A helical minibinder for a response regulator receiver domain

The starting design is a 92-residue minibinder that rests its first and third helices against a response regulator receiver domain-containing protein from Hymenobacteraceae.

Target sequence: MHSYIIDDDHVSVFLTEQALRVEGVPKVTTFLSPEEALDRLKQEIPDKLPDFVLLDLNMPAMSGWELLDKLEPYEEEILNNTRVYILTSSLDHGDSAKSSDYSLVHGFIHKPLDREDVQTILAQIEDNKQSL

Starting design: NNPGYSAAERALLYRLALRKFMALLRDAARKAKELKAKGQADKVEDLIEEFEEQVEDLFEEYNLNDPEARPEKEILELGMELRIKMVRAEMQ

Predicted starting complex, target first:
Amino acid sequence: MHSYIIDDDHVSVFLTEQALRVEGVPKVTTFLSPEEALDRLKQEIPDKLPDFVLLDLNMPAMSGWELLDKLEPYEEEILNNTRVYILTSSLDHGDSAKSSDYSLVHGFIHKPLDREDVQTILAQIEDNKQSL
Amino acid sequence: NNPGYSAAERALLYRLALRKFMALLRDAARKAKELKAKGQADKVEDLIEEFEEQVEDLFEEYNLNDPEARPEKEILELGMELRIKMVRAEMQ
């Protein structure tokens, strides 16, 4: 099980990583730069992709939405390997609705990431692998 | 109010504490940016002291000073220290 965290806030990354580790996720790769995360995802298609990505929306250089837009050309190569979960502090109802426009996005979670959120993600990933 | 909470009750308290802690983190970052914008970097230590006091109040409110909650409290203390470093760095 391998996760990415893409979030420019050091404390948010730390707390999210701790929540994943408590639930037994053995490999967590963190990105404070969405540009670096985008480059890494493109380099690792299709064989080295993570099982899931926790993606913040409110990043100043490149928003989570902009990152999703830049992943769209690679969508078919990612969908079978990687699920994106938005993890954000946003309370804007429009953001939750907008997330359904992205096939890569499998969930919308408000910070902080808790045990139940992680358990739900891991269960969804295991169910997907079994349906292959 | 019984100070001897069960493991399940401690987990619920921690989940609630974590939500409030995230709000305190956001408020500290927002206030730091406001100080910088106003040229008031000399007030950053007052901001940090207020933030620390709010976190101490949170530990009391959600029973995180209980020895059984030490792992959870230590996580939040590290998060607080990391935010303080970022707030100070913002003023440079």

Binder helix 1 reaches from target V11 and L15, on a helix, to target S89 and the stretch from K111 to E116. Binder helix 3 lies along target H10, V11 and F14 and makes a salt bridge to target D9. All structures here are computed, and outcomes reflect predicted interface scores, not measured affinities. Every mutation is in the binder, and each step starts from the running best.

Step 1 combines L18→E and R26→E in helix 1, where the leucine rests against target L15 and P112 and the arginine meets target S89. The variant is predicted to bind far worse and is set aside. It cannot be placed reliably on the target. Burying a carboxylate between nonpolar residues is a plausible cause, although the two mutations are not separated here.

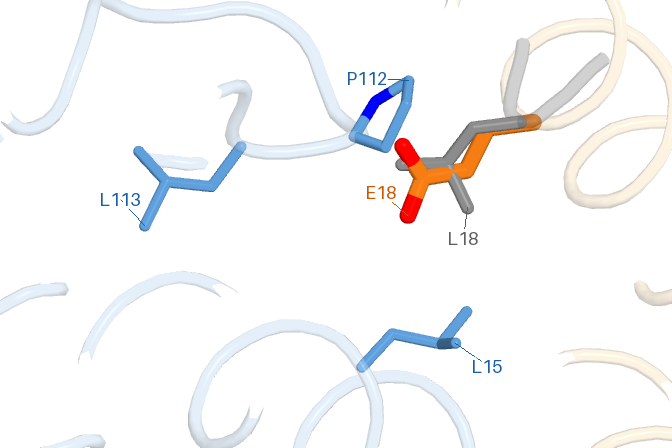
L18→E near target L15, P112 and L113, with the old side chain gray, the new one orange and target residues blue. The close-ups each come from a single predicted structure, whose polar contacts are dashed; some don't hold up in repeat predictions, and the text doesn't count them.

Step 2 makes R15→L in helix 1. The arginine lies against target D114 and forms a salt bridge with target E116. By the score, the result is far inferior, so the starting design stays. No dependable binding arrangement emerges, perhaps because leucine has no charge to offer this acidic patch.

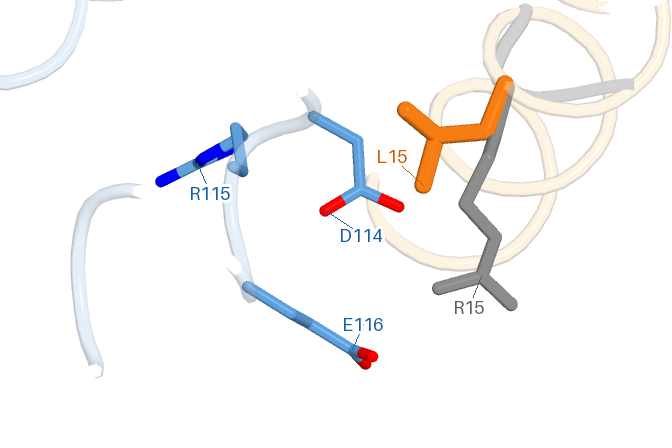
R15→L laid onto the earlier design's pose, beside target D114, R115 and E116.

Step 3 moves to helix 3 with L78→R, replacing a leucine that touches target F14. This design is predicted to bind better and becomes the running best. Binder R78 keeps the contact with target F14, while binder R15 gains a salt bridge to target D114. Arginine can lay its hydrocarbon stem or charged tip against an aromatic ring while remaining comfortable in water, which may suit this site.

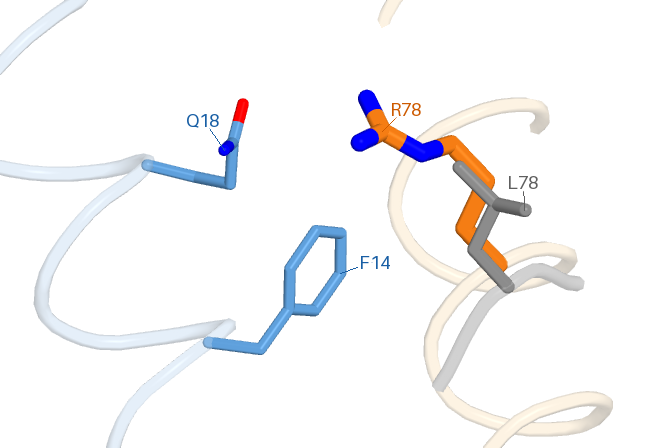
L78→R with target F14 and Q18.

Step 4 tries R15→Y, at an arginine that now pairs with both target D114 and E116. The mutation is predicted to be severely damaging and is dropped. The tyrosine touches target P112 instead, and both salt bridges disappear. As with leucine, a neutral side chain seems a poor substitute for a positive charge here.

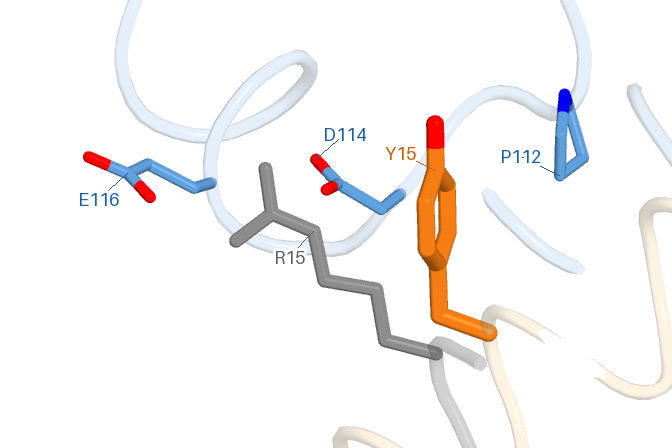
R15→Y with target P112, D114 and E116.

Step 5 introduces G79→A in helix 3, where the glycine only grazes target V11 and F14. The variant is superior by the score, so the running best now carries R78 and A79. The added methyl group meets target F14 and L15. It probably fills a small hydrophobic gap, and alanine's greater preference for helices may also help.

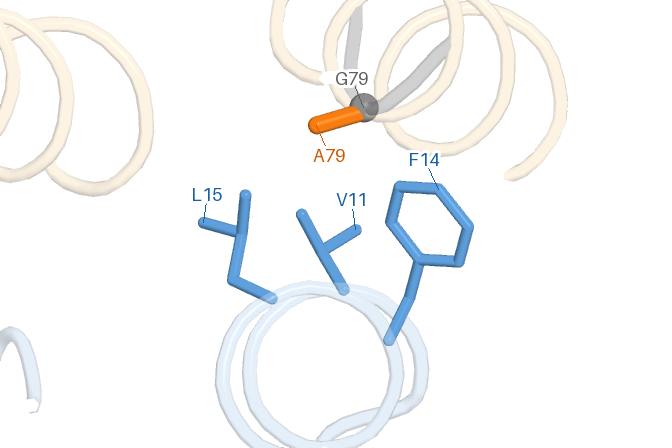
G79→A with target V11, F14 and L15.

Step 6 makes I75→D, one helical turn away, where the isoleucine currently leans on target Q18. Predicted binding is much worse, and isoleucine is retained. The aspartate still reaches target Q18, but binder M86 loses contact with target H10. A short, charged side chain may be costly to shield from water here, so keeping a neighbor need not mean keeping a favorable interaction.

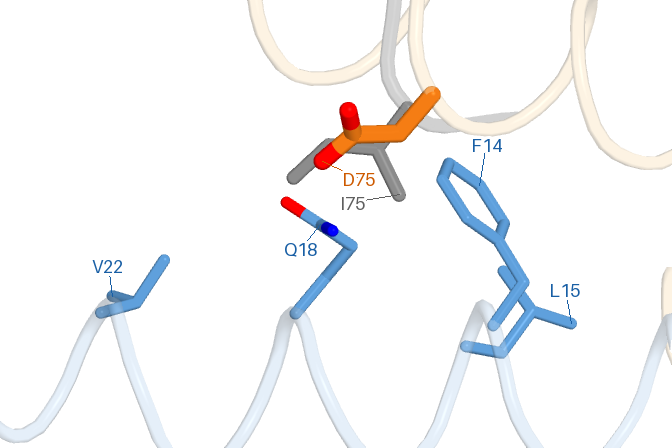
I75→D with target F14, L15, Q18 and V22.

Step 7 pairs L18→F with R78→F. In the running best, the leucine touches target P112 and the arginine touches target F14. The pair is far inferior by the score and is discarded. With no trustworthy pose, there are no new contacts to read. A ring might crowd binder position 18, or position 78 might miss its charge, but neither effect is isolated.

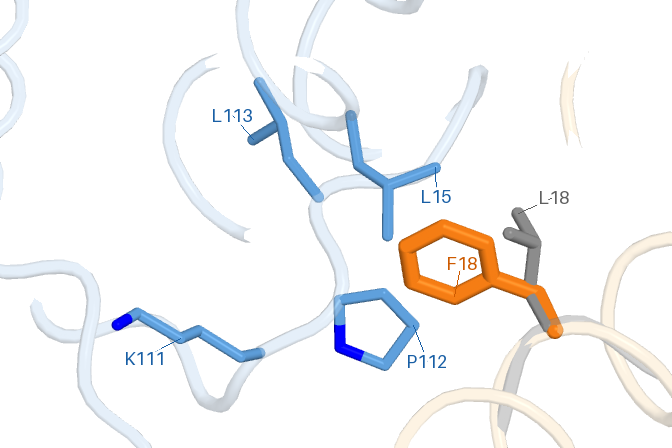
L18→F laid onto the earlier design's pose, near target L15, K111, P112 and L113.

Step 8 tests R26→F in helix 1, where the arginine now just brushes target S89. The change is predicted to be tolerated, leaving the score about level, and is not adopted. Phenylalanine makes fuller contact with target S89 to no evident benefit. A positive charge therefore seems unnecessary at this position.

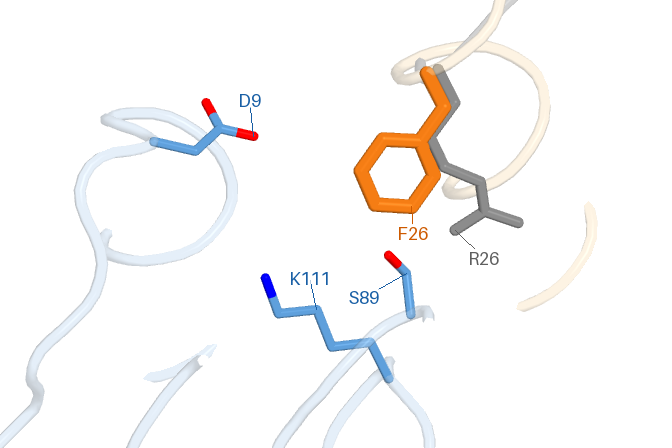
R26→F with target D9, S89 and K111.

Step 9 combines E81→K and L82→F in helix 3. The glutamate has no lasting contact with the target, whereas the leucine sits against target V11. This variant is predicted to bind far worse and is not kept. Its placement on the target is uncertain. Suspicion falls on the position that faces the target, though this pair alone cannot clear the charge reversal.

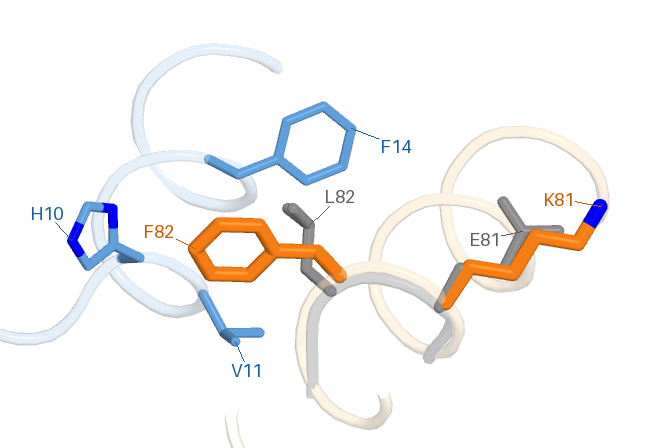
L82→F and E81→K laid onto the earlier design's pose, with target H10, V11 and F14.

Step 10 makes M86→A, shortening a helix 3 side chain that touches target H10. The score is essentially unchanged, and the running best keeps methionine. Alanine makes no persistent target contact, which suggests that the methionine's contact contributes little.

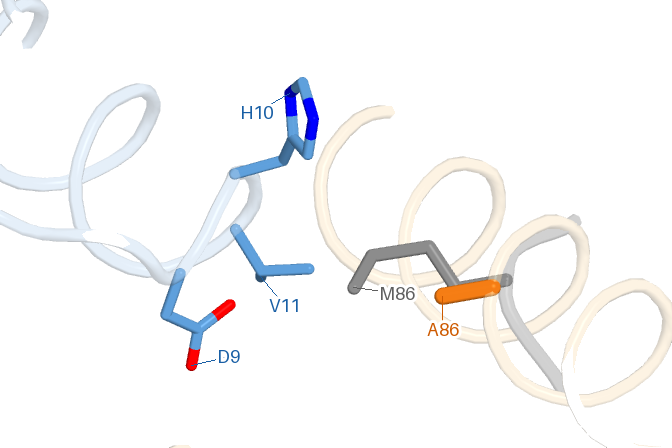
M86→A with target D9, H10 and V11.

Step 11 introduces L76→D in helix 3, at a leucine with only a glancing contact to target L15. It is predicted to be highly damaging, and leucine stays. No reliable complex is obtained, and so slight a contact does not explain the loss. The leucine may support the binder's own helical packing, which aspartate could disrupt.

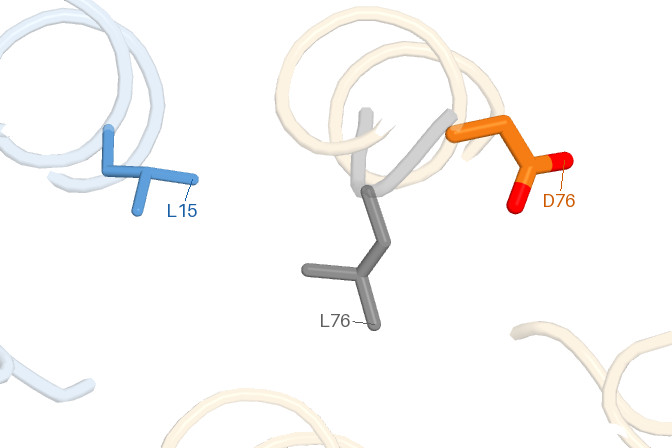
L76→D laid onto the earlier design's pose, beside target L15.

Step 12 takes L82→F on its own, again replacing the leucine against target V11. The design is far inferior by the score and is set aside. Once more its pose is unresolved. This mutation is thus enough to produce a loss like that in step 9, probably because a rigid ring is too bulky for the space. The effect of E81→K alone remains unknown.

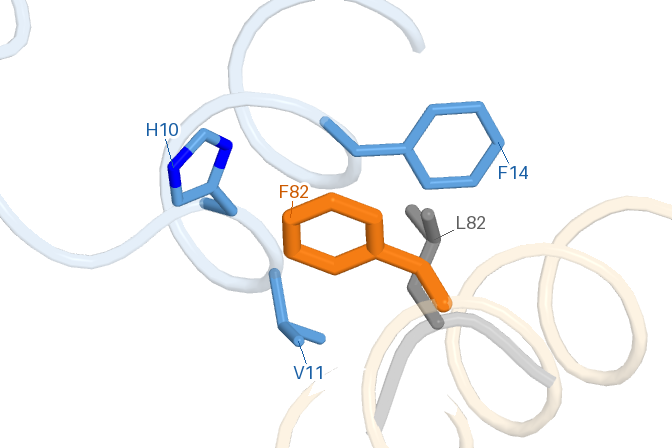
L82→F laid onto the earlier design's pose, with target H10, V11 and F14.

Step 13 makes R78→K at the arginine lying against target F14. Predicted binding is about the same, so arginine remains. Lysine keeps that contact, suggesting that a long, positively charged side chain matters more here than arginine's particular tip.

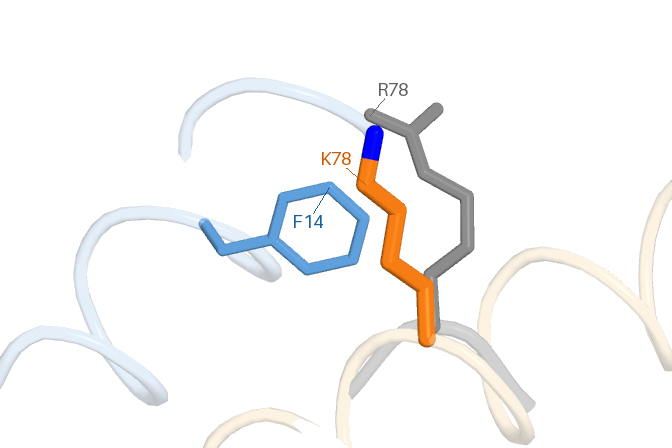
R78→K beside target F14.

Step 14 combines R83→A and M86→R in helix 3. Binder R83 forms a salt bridge with target D9 and touches target V11, while binder M86 meets target H10. The pair is predicted to be tolerated, with no clear gain, and is not carried forward. The alanine only skims target V11, and the new arginine takes over the bridge to target D9. Binder M22 also loses its contacts with target K111 and P112. The relocated bridge may compensate for the original, or the bridge may simply matter little.

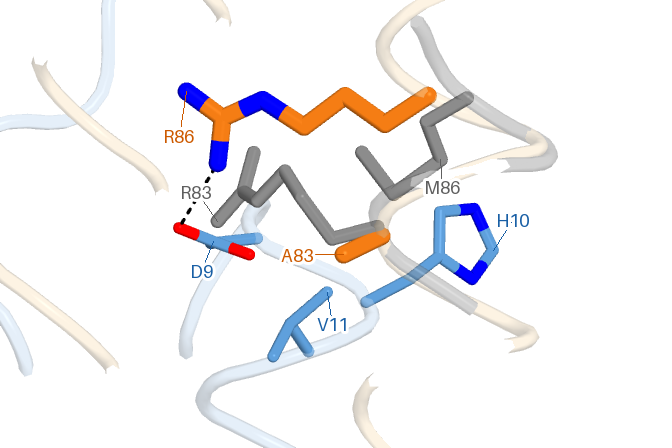
M86→R and R83→A with target D9, H10 and V11.

Step 15 pairs R83→A with L25→V in helix 1. Both old side chains touch target V11, and the arginine also bridges to target D9. Together the mutations are predicted to be advantageous, and both join the running best. Valine maintains contact with target V11, while alanine scarcely reaches it and cannot form the salt bridge. Binder M22 shifts from target K111 and P112 to target L15. Smaller side chains may let the helices settle more comfortably around target V11, but neither mutation can take the credit alone.

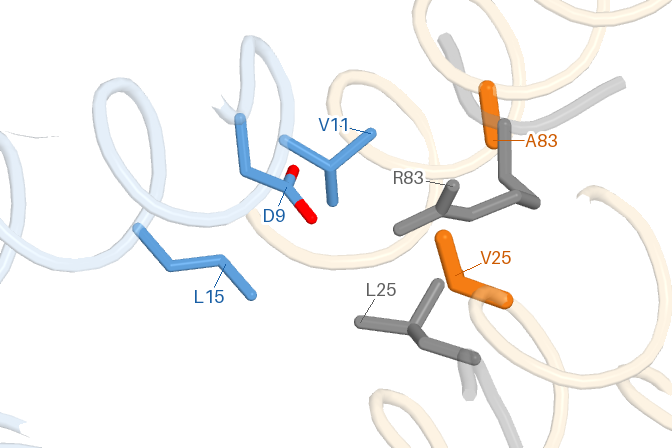
L25→V and R83→A with target D9, V11 and L15.

Step 16 makes L18→K and L82→R. Binder L18 touches target L15 and P112, and binder L82 now nestles among target H10, V11 and F14. The variant is predicted to bind much worse and is dropped. It adopts a different pose, with the lysine against target K111 and P112. The arginine hydrogen-bonds to the backbone of target L15 and L113 and touches target Q18 and A19. These new contacts probably reflect displacement, since the original nonpolar sites would accommodate charges poorly, though each mutation's share is unknown.

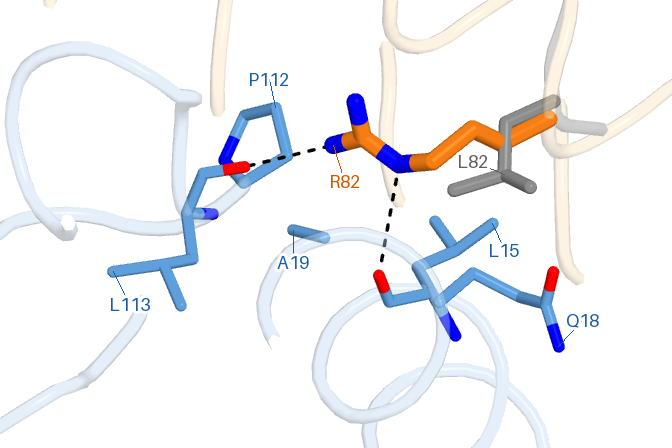
L82→R with the old binder laid onto the new pose, showing target L15, Q18, A19, P112 and L113.

Step 17 combines N63→D, at a loop residue with no consistent target contact, and R78→K, at the arginine against target F14. The result is comparable by the score, and the running best is unchanged. The aspartate likewise finds no stable partner on the target, and lysine preserves the contact with target F14, in agreement with step 13.

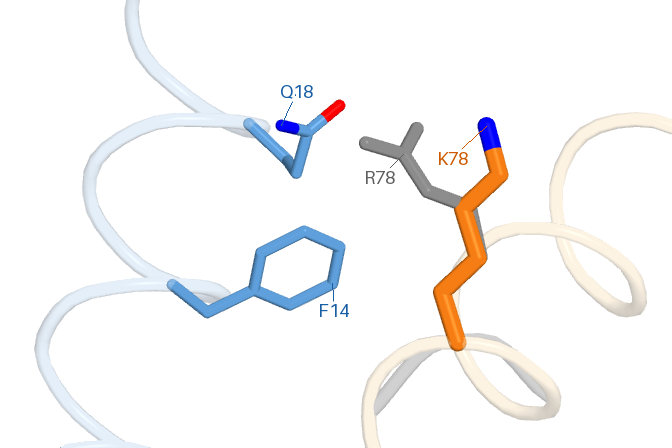
R78→K with target F14 and Q18.

Step 18 applies R15→L to the current running best, in which the arginine lies against target D114 and forms a salt bridge with it. The design is predicted to bind worse, so arginine stays. Leucine still touches target D114 but cannot pair with its charge, and binder M22 moves from target L15 back to target K111 and P112. Lost charge pairing is again the likely cause. The penalty is less severe than in step 2, possibly because the intervening mutations help the rest of the interface hold its position.

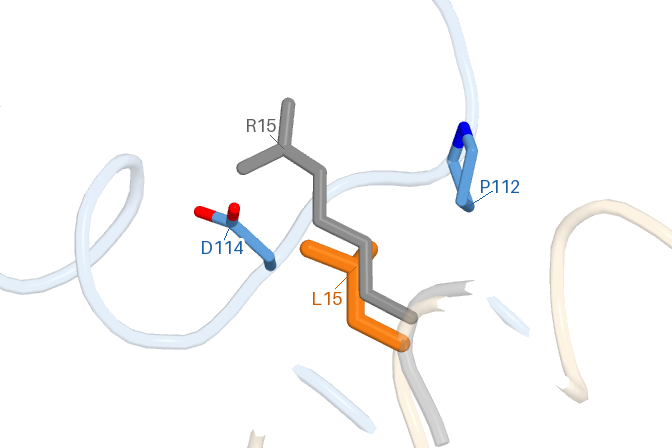
R15→L with target P112 and D114.

The best design overall comes from step 15 and carries L25→V, L78→R, G79→A and R83→A. It is predicted to bind far better than the start, and its interface is modelled with confidence.

Final design: NNPGYSAAERALLYRLALRKFMALVRDAARKAKELKAKGQADKVEDLIEEFEEQVEDLFEEYNLNDPEARPEKEILERAMELAIKMVRAEMQ

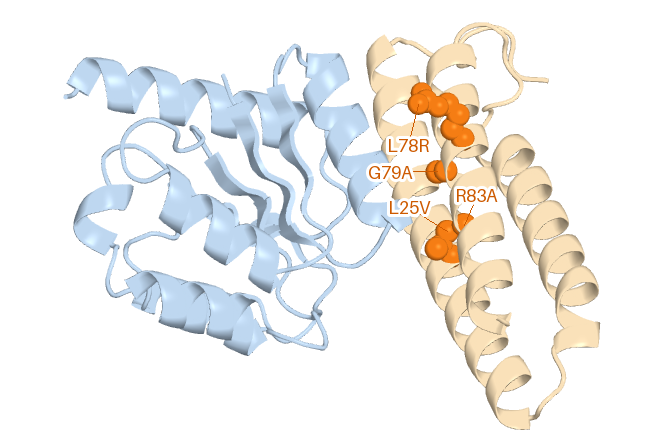
The whole final complex, with the target pale blue, the binder pale orange and side chains that differ from the start as orange spheres.

The predictions favor a binder that covers target V11, F14, L15 and P112 with well-fitted nonpolar side chains. On binder helix 1, L18, F21, M22 and V25 supply this surface, with R19 also resting against target P112, although positions 19, 21 and 22 are never varied. On binder helix 3, the preferences are alanine over glycine at 79, leucine over phenylalanine at 82, and hydrophobic residues over aspartate at 75 and 76. Valine at 25 and alanine at 83 are favored as a pair.

Positive charge is favored in two places: arginine at binder position 15, facing the acidic patch around target D114, and arginine or lysine at 78, against target F14. The salt bridge to target D9 appears dispensable, and binder positions 26 and 86 allow some variety. The predictions argue against neutral replacements at binder position 15, acids at 75 or 76, and an aromatic ring at 82. On the weaker evidence of paired mutations, they also discourage extra bulk at 18 and charges at 18 or 82.